A phenylalanine on a helix, with an arginine to either side along the chain, marks this site on a GST N-terminal domain-containing protein from Actinomycetota. The binder is a helical miniprotein of 90 residues. All structures and outcomes here are computed, and none comes from an assay.

Target sequence: MPDRIMYVKPACPYCEGMRERLQGEGLDWEERDATTRPDWREELFSHSPRGVVPTVVEADGGVTVGLDGHG

Starting binder: SNEEFGKFLLRRFKEIRALILKLMEEGMSAKDLIDTIEENAAKTIDEAMEMHAKVKSTPAEKNTFLSLILDFSSLLDPIKIPIFKRAAQQ

Modelled complex:
């Protein structure tokens, strides 16, 4: 079971920046491309009302929208 | 209809792009340009969501609407990312 999920889209430099941050913190995560699956898209918007990516959802339910708010 | 939402979002994108180009010519800072893009994008998305809430839609139509929101955000990335990188270097 993944402890952390990051919602992304293709060609997303902010998503790449978040990958670098998570890797630098030694963290693991699963990626879900919101452009490929309707269910992942719905999940993204349930956490990120404006659909901002990257959006990271922690196992405890904590949500980070954007890379320092950008996306 | 999703066709109408798509036209609205594309029109707003073009308006934001034009505004940003004008403000860049007037010397607005990189930080203020990013803030302006993000404020206008957020307002546009909120307006689209309000419009969508007033019409009945199937789950599939709602999902398509959400993909239109993602497309709108992706249109802004080419404008926003170079400006953001410049702000981060200063």
């Amino acid at each position: 079971m993944p402890d952390r999920i990051m919602y992304v889209k293709p060609a997303c430099p902010y998503c790449e920046g978040m990958r670098e941050r998570l890797q630098g913190e030694g963290l693991d995560w699963e990626e879900r491309d919101a452009t490929t699956r309707p269910d992942w898209r719905e999940e993204l918007f349930s956490h990120s009302p404006r659909g901002v990516v990257p959006t990271v959802v922690e196992a405890d339910g904590g949500v980070t929208v954007g890379l320092d708010g950008h996306g | 209809s999703n066709e109408e939402f798509g036209k609205f979002l594309l029109r707003r994108f073009k308006e934001i792009r034009a505004l940003i180009l004008k403000l860049m010519e007037e010397g607005m800072s990189a930080k203020d340009l990013i803030d302006t893009i993000e404020e206008n994008a957020a307002k546009t998305i909120d307006e689209a969501m309000e419009m969508h809430a007033k019409v009945k839609s199937t789950p599939a139509e709602k999902n398509t609407f959400l993909s239109l929101i993602l497309d709108f955000s992706s249109l802004l990335d080419p404008i926003k990312i170079p400006i953001f990188k410049r702000a981060a270097q200063q």

The phenylalanine is target F45, and the arginines are R41 and R50. Binder M49, L66, I69 and L70 gather around F45. The binder's second helix also meets target R50 and H70, while its third runs from target P38 and R41 past K9 to P13 and Y14. Each trial alters the best design so far, called the template.

Trial 1 combines I45V and L70R, and the variant is predicted to bind far worse. In the template, binder I45 rests against target R50, and binder L70 lies among target A34, R41 and F45. The variant cannot be placed reliably, so its contacts are unknown. A positive charge beside target R41 is a plausible problem, but the shorter valine may also contribute.

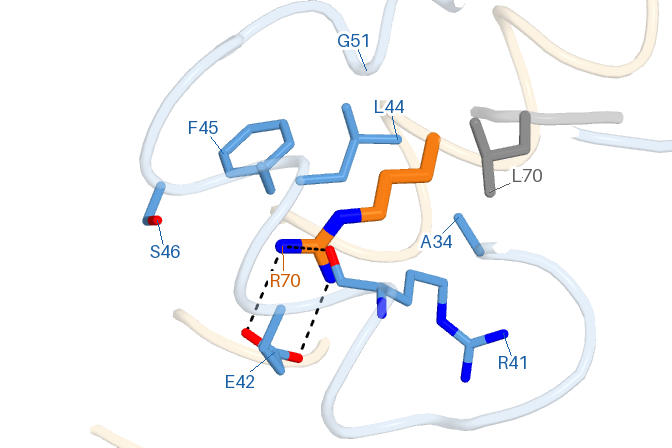
L70R, with the old side chain in gray, the new one in orange, and target residues including A34, R41 and F45 in blue. Throughout, dashed lines are the polar contacts of just the one model drawn; the text counts only contacts that most of the models share.

In trial 2, the computed verdict on E38N with A42G is reduced binding. Binder N38 keeps the hydrogen bond to target H70 but lacks the longer glutamate's packing against it. Binder G42, without alanine's methyl group, scarcely reaches target R50. Either loss could matter, as could glycine's tendency to loosen a helix.

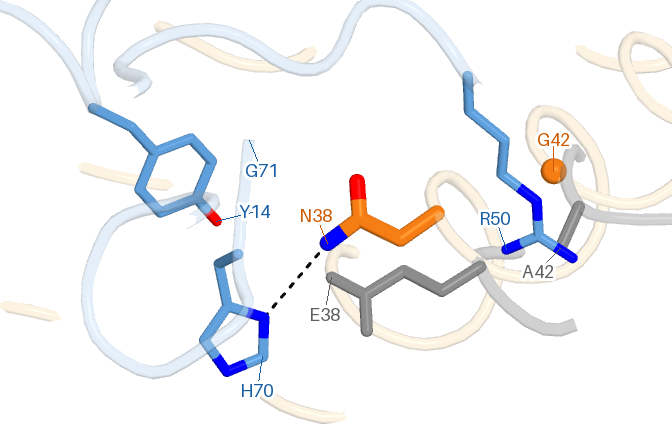
E38N and A42G beside target Y14, R50, H70 and G71.

With E38R and I69T, in trial 3, the modelled complex is far less tight than the template's. Binder R38 still bonds to and lies against target H70, and binder T69 still touches target F45. The losses appear along the third helix, where binder D77, K80 and F84 give up their contacts with target K9, G71 and Y14, respectively. This trial cannot divide the blame between the changes.

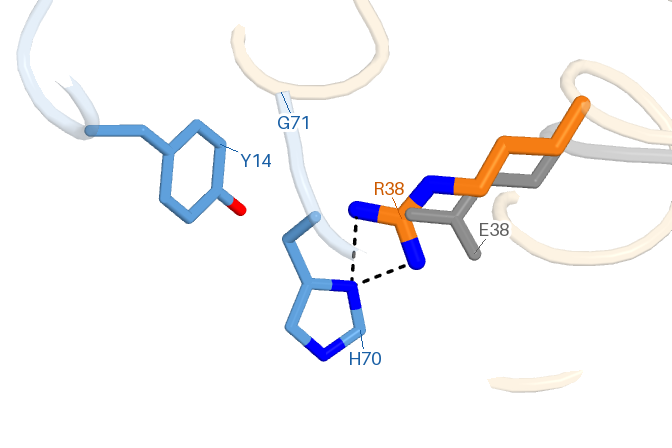
E38R with target Y14, H70 and G71.

According to the prediction for trial 4, N63D makes the binder no better or worse at holding the target. On the third helix, binder N63 hydrogen-bonds to target R41, E42 and the backbone of P38. Aspartate trades this network for a salt bridge with R41 while still touching P38, and binder S67 gains a hydrogen bond to the same arginine. Gains and losses seem to cancel, and the template keeps N63.

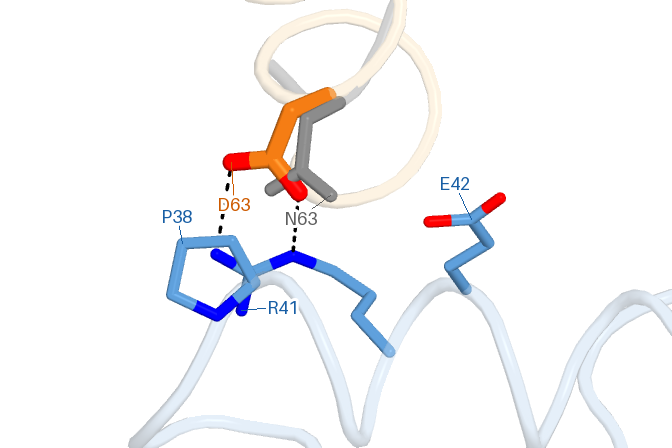
N63D with target P38, R41 and E42.

Trial 5 pairs I45L with L70F, giving a variant expected to bind far worse. Binder L45 meets target R50 as isoleucine did. Binder F70, however, leaves target R41 and F45 for K9, T35, L44 and V53, retaining A34, and binder M49 shifts from target F45 to R50. The bulky ring may disturb the fit around F45, although its effect is not isolated.

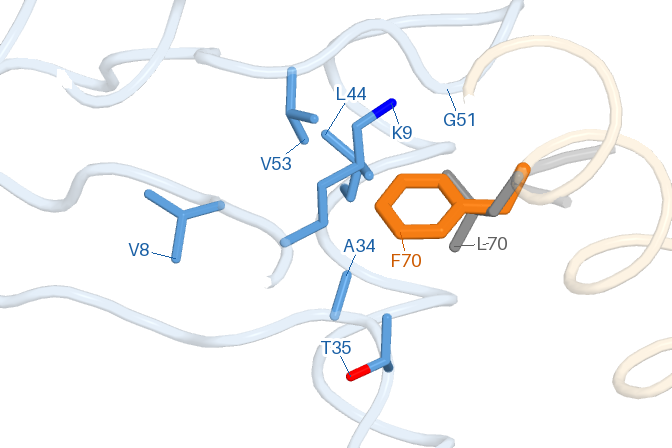
L70F among target residues including K9, A34, T35, L44 and V53.

The predicted verdict on I45Y, in trial 6, is reduced binding. Both side chains lie against target R50, so the contacts do not explain the decline. Perhaps this spot on the second helix accommodates a compact aliphatic group better than a large ring.

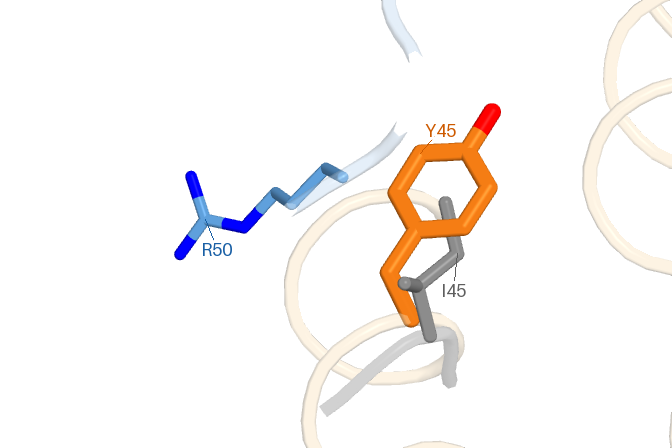
I45Y beside target R50.

In trial 7, E38Q and L70F yield a complex computed to be much less tight than the template's. Binder Q38 hydrogen-bonds to target H70 without packing against it, and binder F70 again abandons target R41 and F45. Binder K80 and F84 also lose target G71 and Y14. The repeated pattern casts suspicion on L70F, though it has a companion change both times.

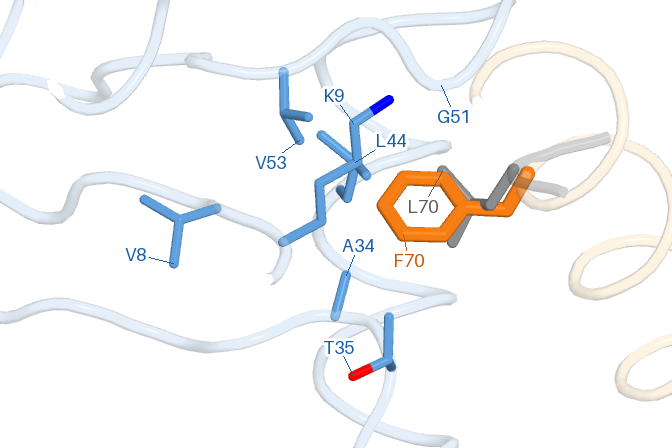
L70F with nearby target residues, including K9, A34, L44 and V53.

Trial 8 tests E38R alone, which is predicted to make the binder far worse at holding the target. The arginine keeps target H70 and adds a hydrogen bond and packing with target Y14. Yet binder F84 loses that tyrosine, and binder D77 and K80 lose their partners, as in trial 3. The long, positive side chain apparently wins its local contacts at the third helix's expense.

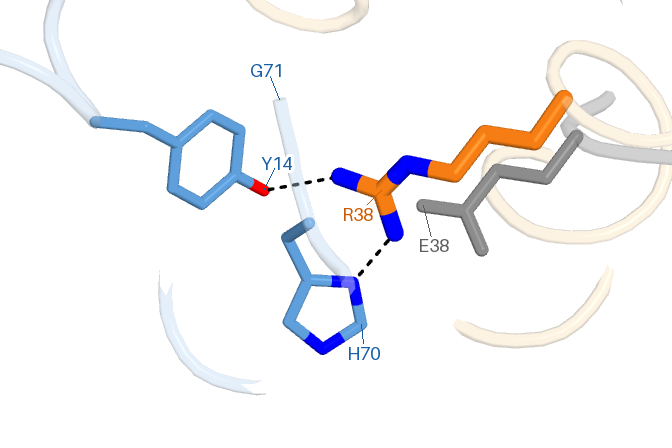
E38R beside target Y14, H70 and G71.

Trial 9 introduces N63Q, and this variant is predicted to bind better. Binder Q63 gives up the hydrogen bond to the backbone of target P38 but keeps those to R41 and E42, and it now packs against P38 and E42. Nearby, binder S67 exchanges packing on target R41 for a hydrogen bond. Binder L70 reaches target G51 and bonds through its backbone to target K9, which loses its salt bridge with binder D77.

Unlike aspartate, glutamine can both donate and accept hydrogen bonds, which suits neighboring residues of opposite charge, and its extra methylene may let the helix settle more favorably. N63Q enters the template.

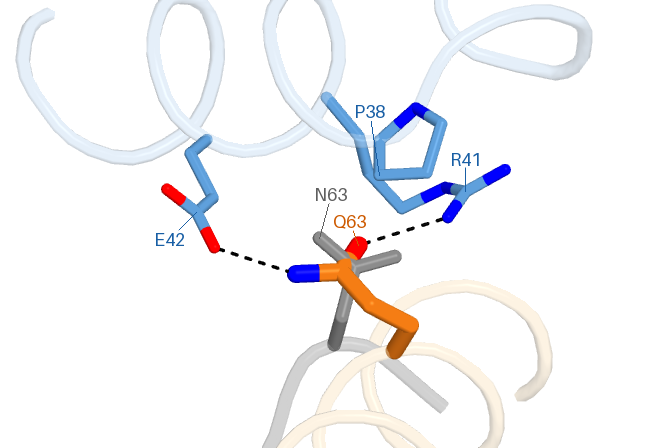
N63Q with target P38, R41 and E42.

For K31E with A60E, in trial 10, the modelled verdict is reduced binding. Neither binder position, on the second and third helices respectively, touches the target consistently before or after. Elsewhere, target K9 returns to binder D77 and loses its hydrogen bonds to binder S74 and the L70 backbone. At target Y14, binder K80 replaces I81. The added negative charge may act indirectly, but no direct contact explains the result.

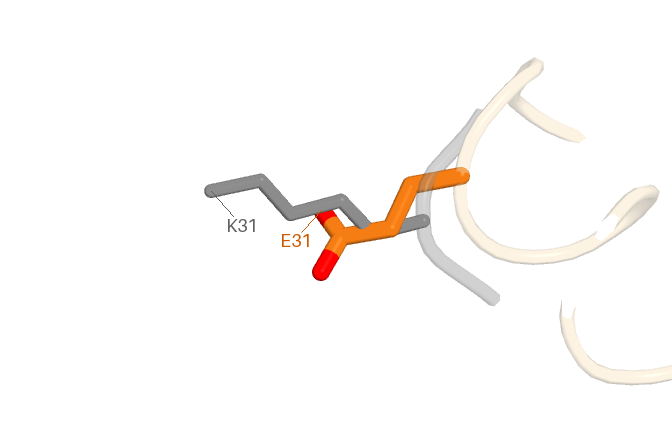
K31E, with no target residue close enough to be drawn.

With I69E, in trial 11, the complex is predicted to be far less tight than the template's. Binder I69 lies against target F45, whereas the variant has no dependable modelled arrangement. A carboxylate is costly to remove from water and a poor partner for an aromatic face, which probably accounts for the drop.

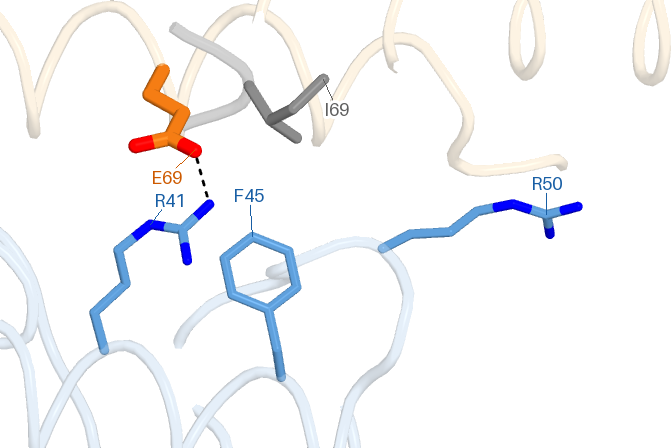
I69E with target R41, F45 and R50.

By the prediction for trial 12, A60E alone leaves the binder about as good at holding the target. Neither alanine nor glutamate makes a lasting target contact here, and the template stays as it is. The decline in trial 10 therefore seems to come from K31E, alone or in combination with A60E.

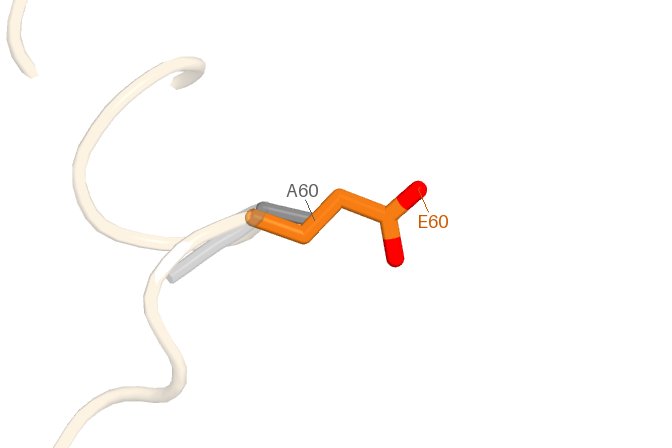
A60E, with no target residue within drawing distance.

Trial 13 makes D46E and K80Q, and the variant is computed to bind far worse. Binder D46 forms a salt bridge with target R50, but E46 only grazes it despite having the same charge. Binder Q80 likewise loses lysine's hydrogen bond to the backbone of target G71. Target K9 again switches from binder L70 and S74 to D77. Either change may be responsible, but the lost bridge shows that conserving charge need not conserve geometry.

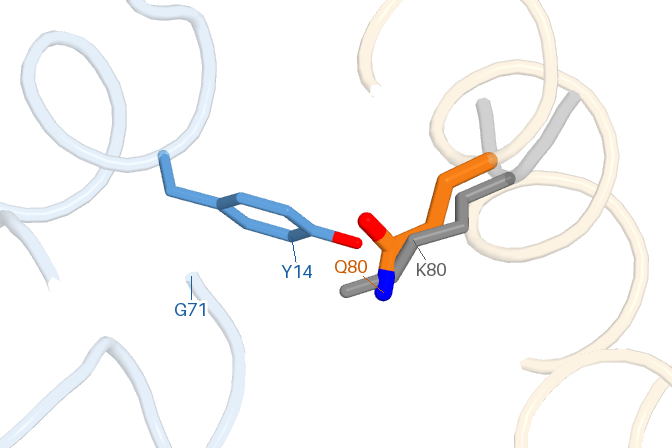
K80Q beside target Y14 and G71.

In trial 14, the predicted verdict on E15I with A60E is improved binding. Binder position 15, on the first helix, has no persistent target contact with either side chain, and neither does position 60. Since A60E alone is about neutral, E15I probably supplies the gain, possibly with its partner's help. The contacts offer no explanation, though an effect on the binder's own fold is conceivable. Both changes join N63Q in the template.

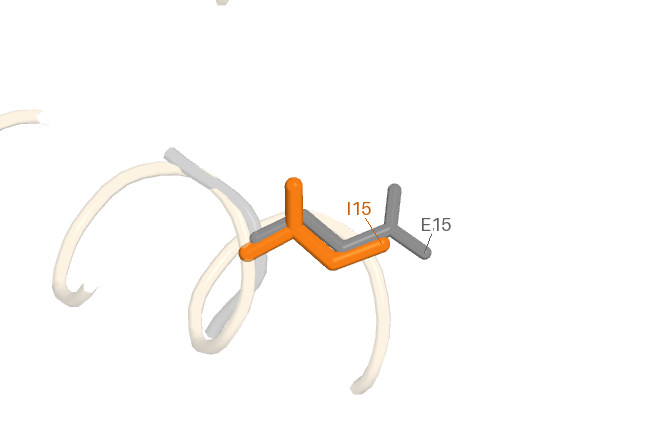
E15I, with no target residue near enough to appear.

With A42I, in trial 15, the modelled complex holds together far less tightly than the template's. Binder I42 still lies against target R50, but binder L70 and S74 lose their hydrogen bonds to target K9, which pairs with binder D77 instead. Binder F84 also parts from target H70. The branched side chain may act as a wedge where there is room for little more than a methyl group.

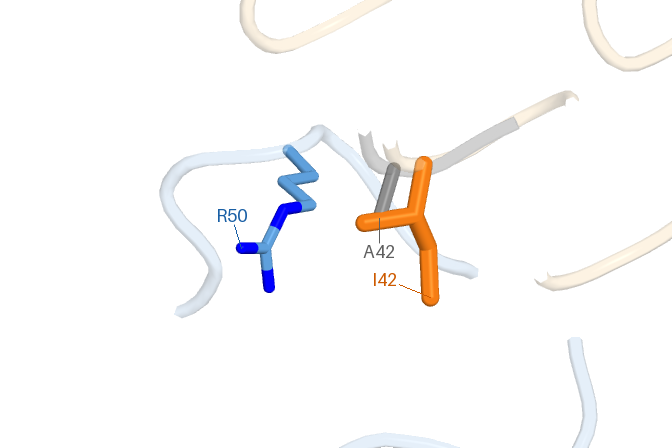
A42I beside target R50.

According to the prediction for trial 16, D46M and S73A make the binder far worse at holding the target. In the template, binder D46 pairs with target R50, while binder S73 only brushes target K9. No trustworthy placement emerges for the variant. Methionine cannot form the salt bridge, making it the likelier cause, although the changes are not tested separately.

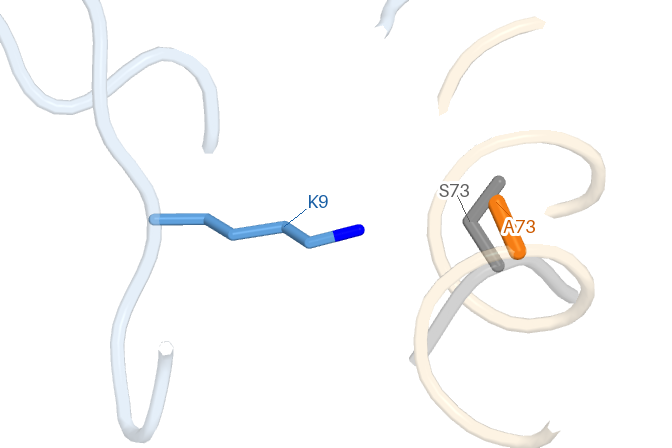
S73A near target K9, with the variant laid onto the template's pose.

The best design overall is that of trial 14, carrying E15I, A60E and N63Q. It is predicted to bind far better than the starting binder, and its interface is modelled with confidence.

Final binder: SNEEFGKFLLRRFKIIRALILKLMEEGMSAKDLIDTIEENAAKTIDEAMEMHAKVKSTPEEKQTFLSLILDFSSLLDPIKIPIFKRAAQQ

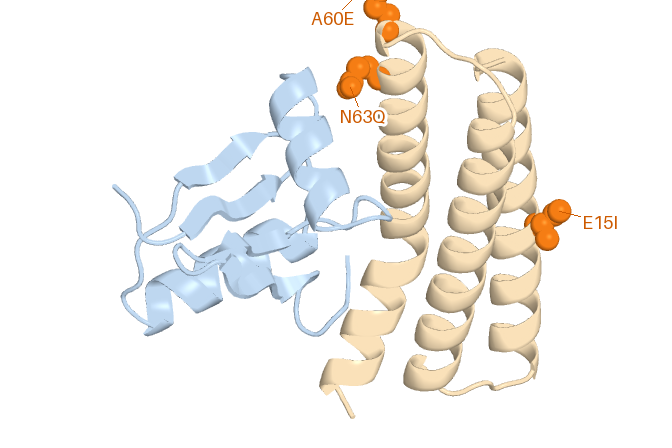
The whole final complex, with the target in pale blue, the binder in pale orange and the side chains that differ from the start as orange spheres.

Against this target, the predictions favor a nonpolar cluster of binder M49, L66, I69 and L70 around target F45. At target R50 they favor a small alanine at binder position 42, isoleucine at 45 and a short, salt-bridging aspartate at 46. Glutamine is the preferred residue among those tried at binder position 63, where it bonds to both target R41 and E42, and glutamate is preferred at binder position 38, facing target H70.

Along the third helix, the favored arrangement has binder S74 and the L70 backbone bonding to target K9, binder K80 bonding to the backbone of target G71, and binder I81 and F84 covering target P13, Y14 and H70. Away from the interface, isoleucine appears helpful at binder position 15, and glutamate is tolerated at 60.

The clearest things to avoid in the binder, each tested alone, are arginine at 38, a bulky branch at 42, tyrosine at 45 and a negative charge at 69. Paired changes also argue, less directly, against replacing binder K31, D46, L70 or K80. Because a side chain can keep its own partner while distant contacts disappear, each change is best judged across the whole modelled interface.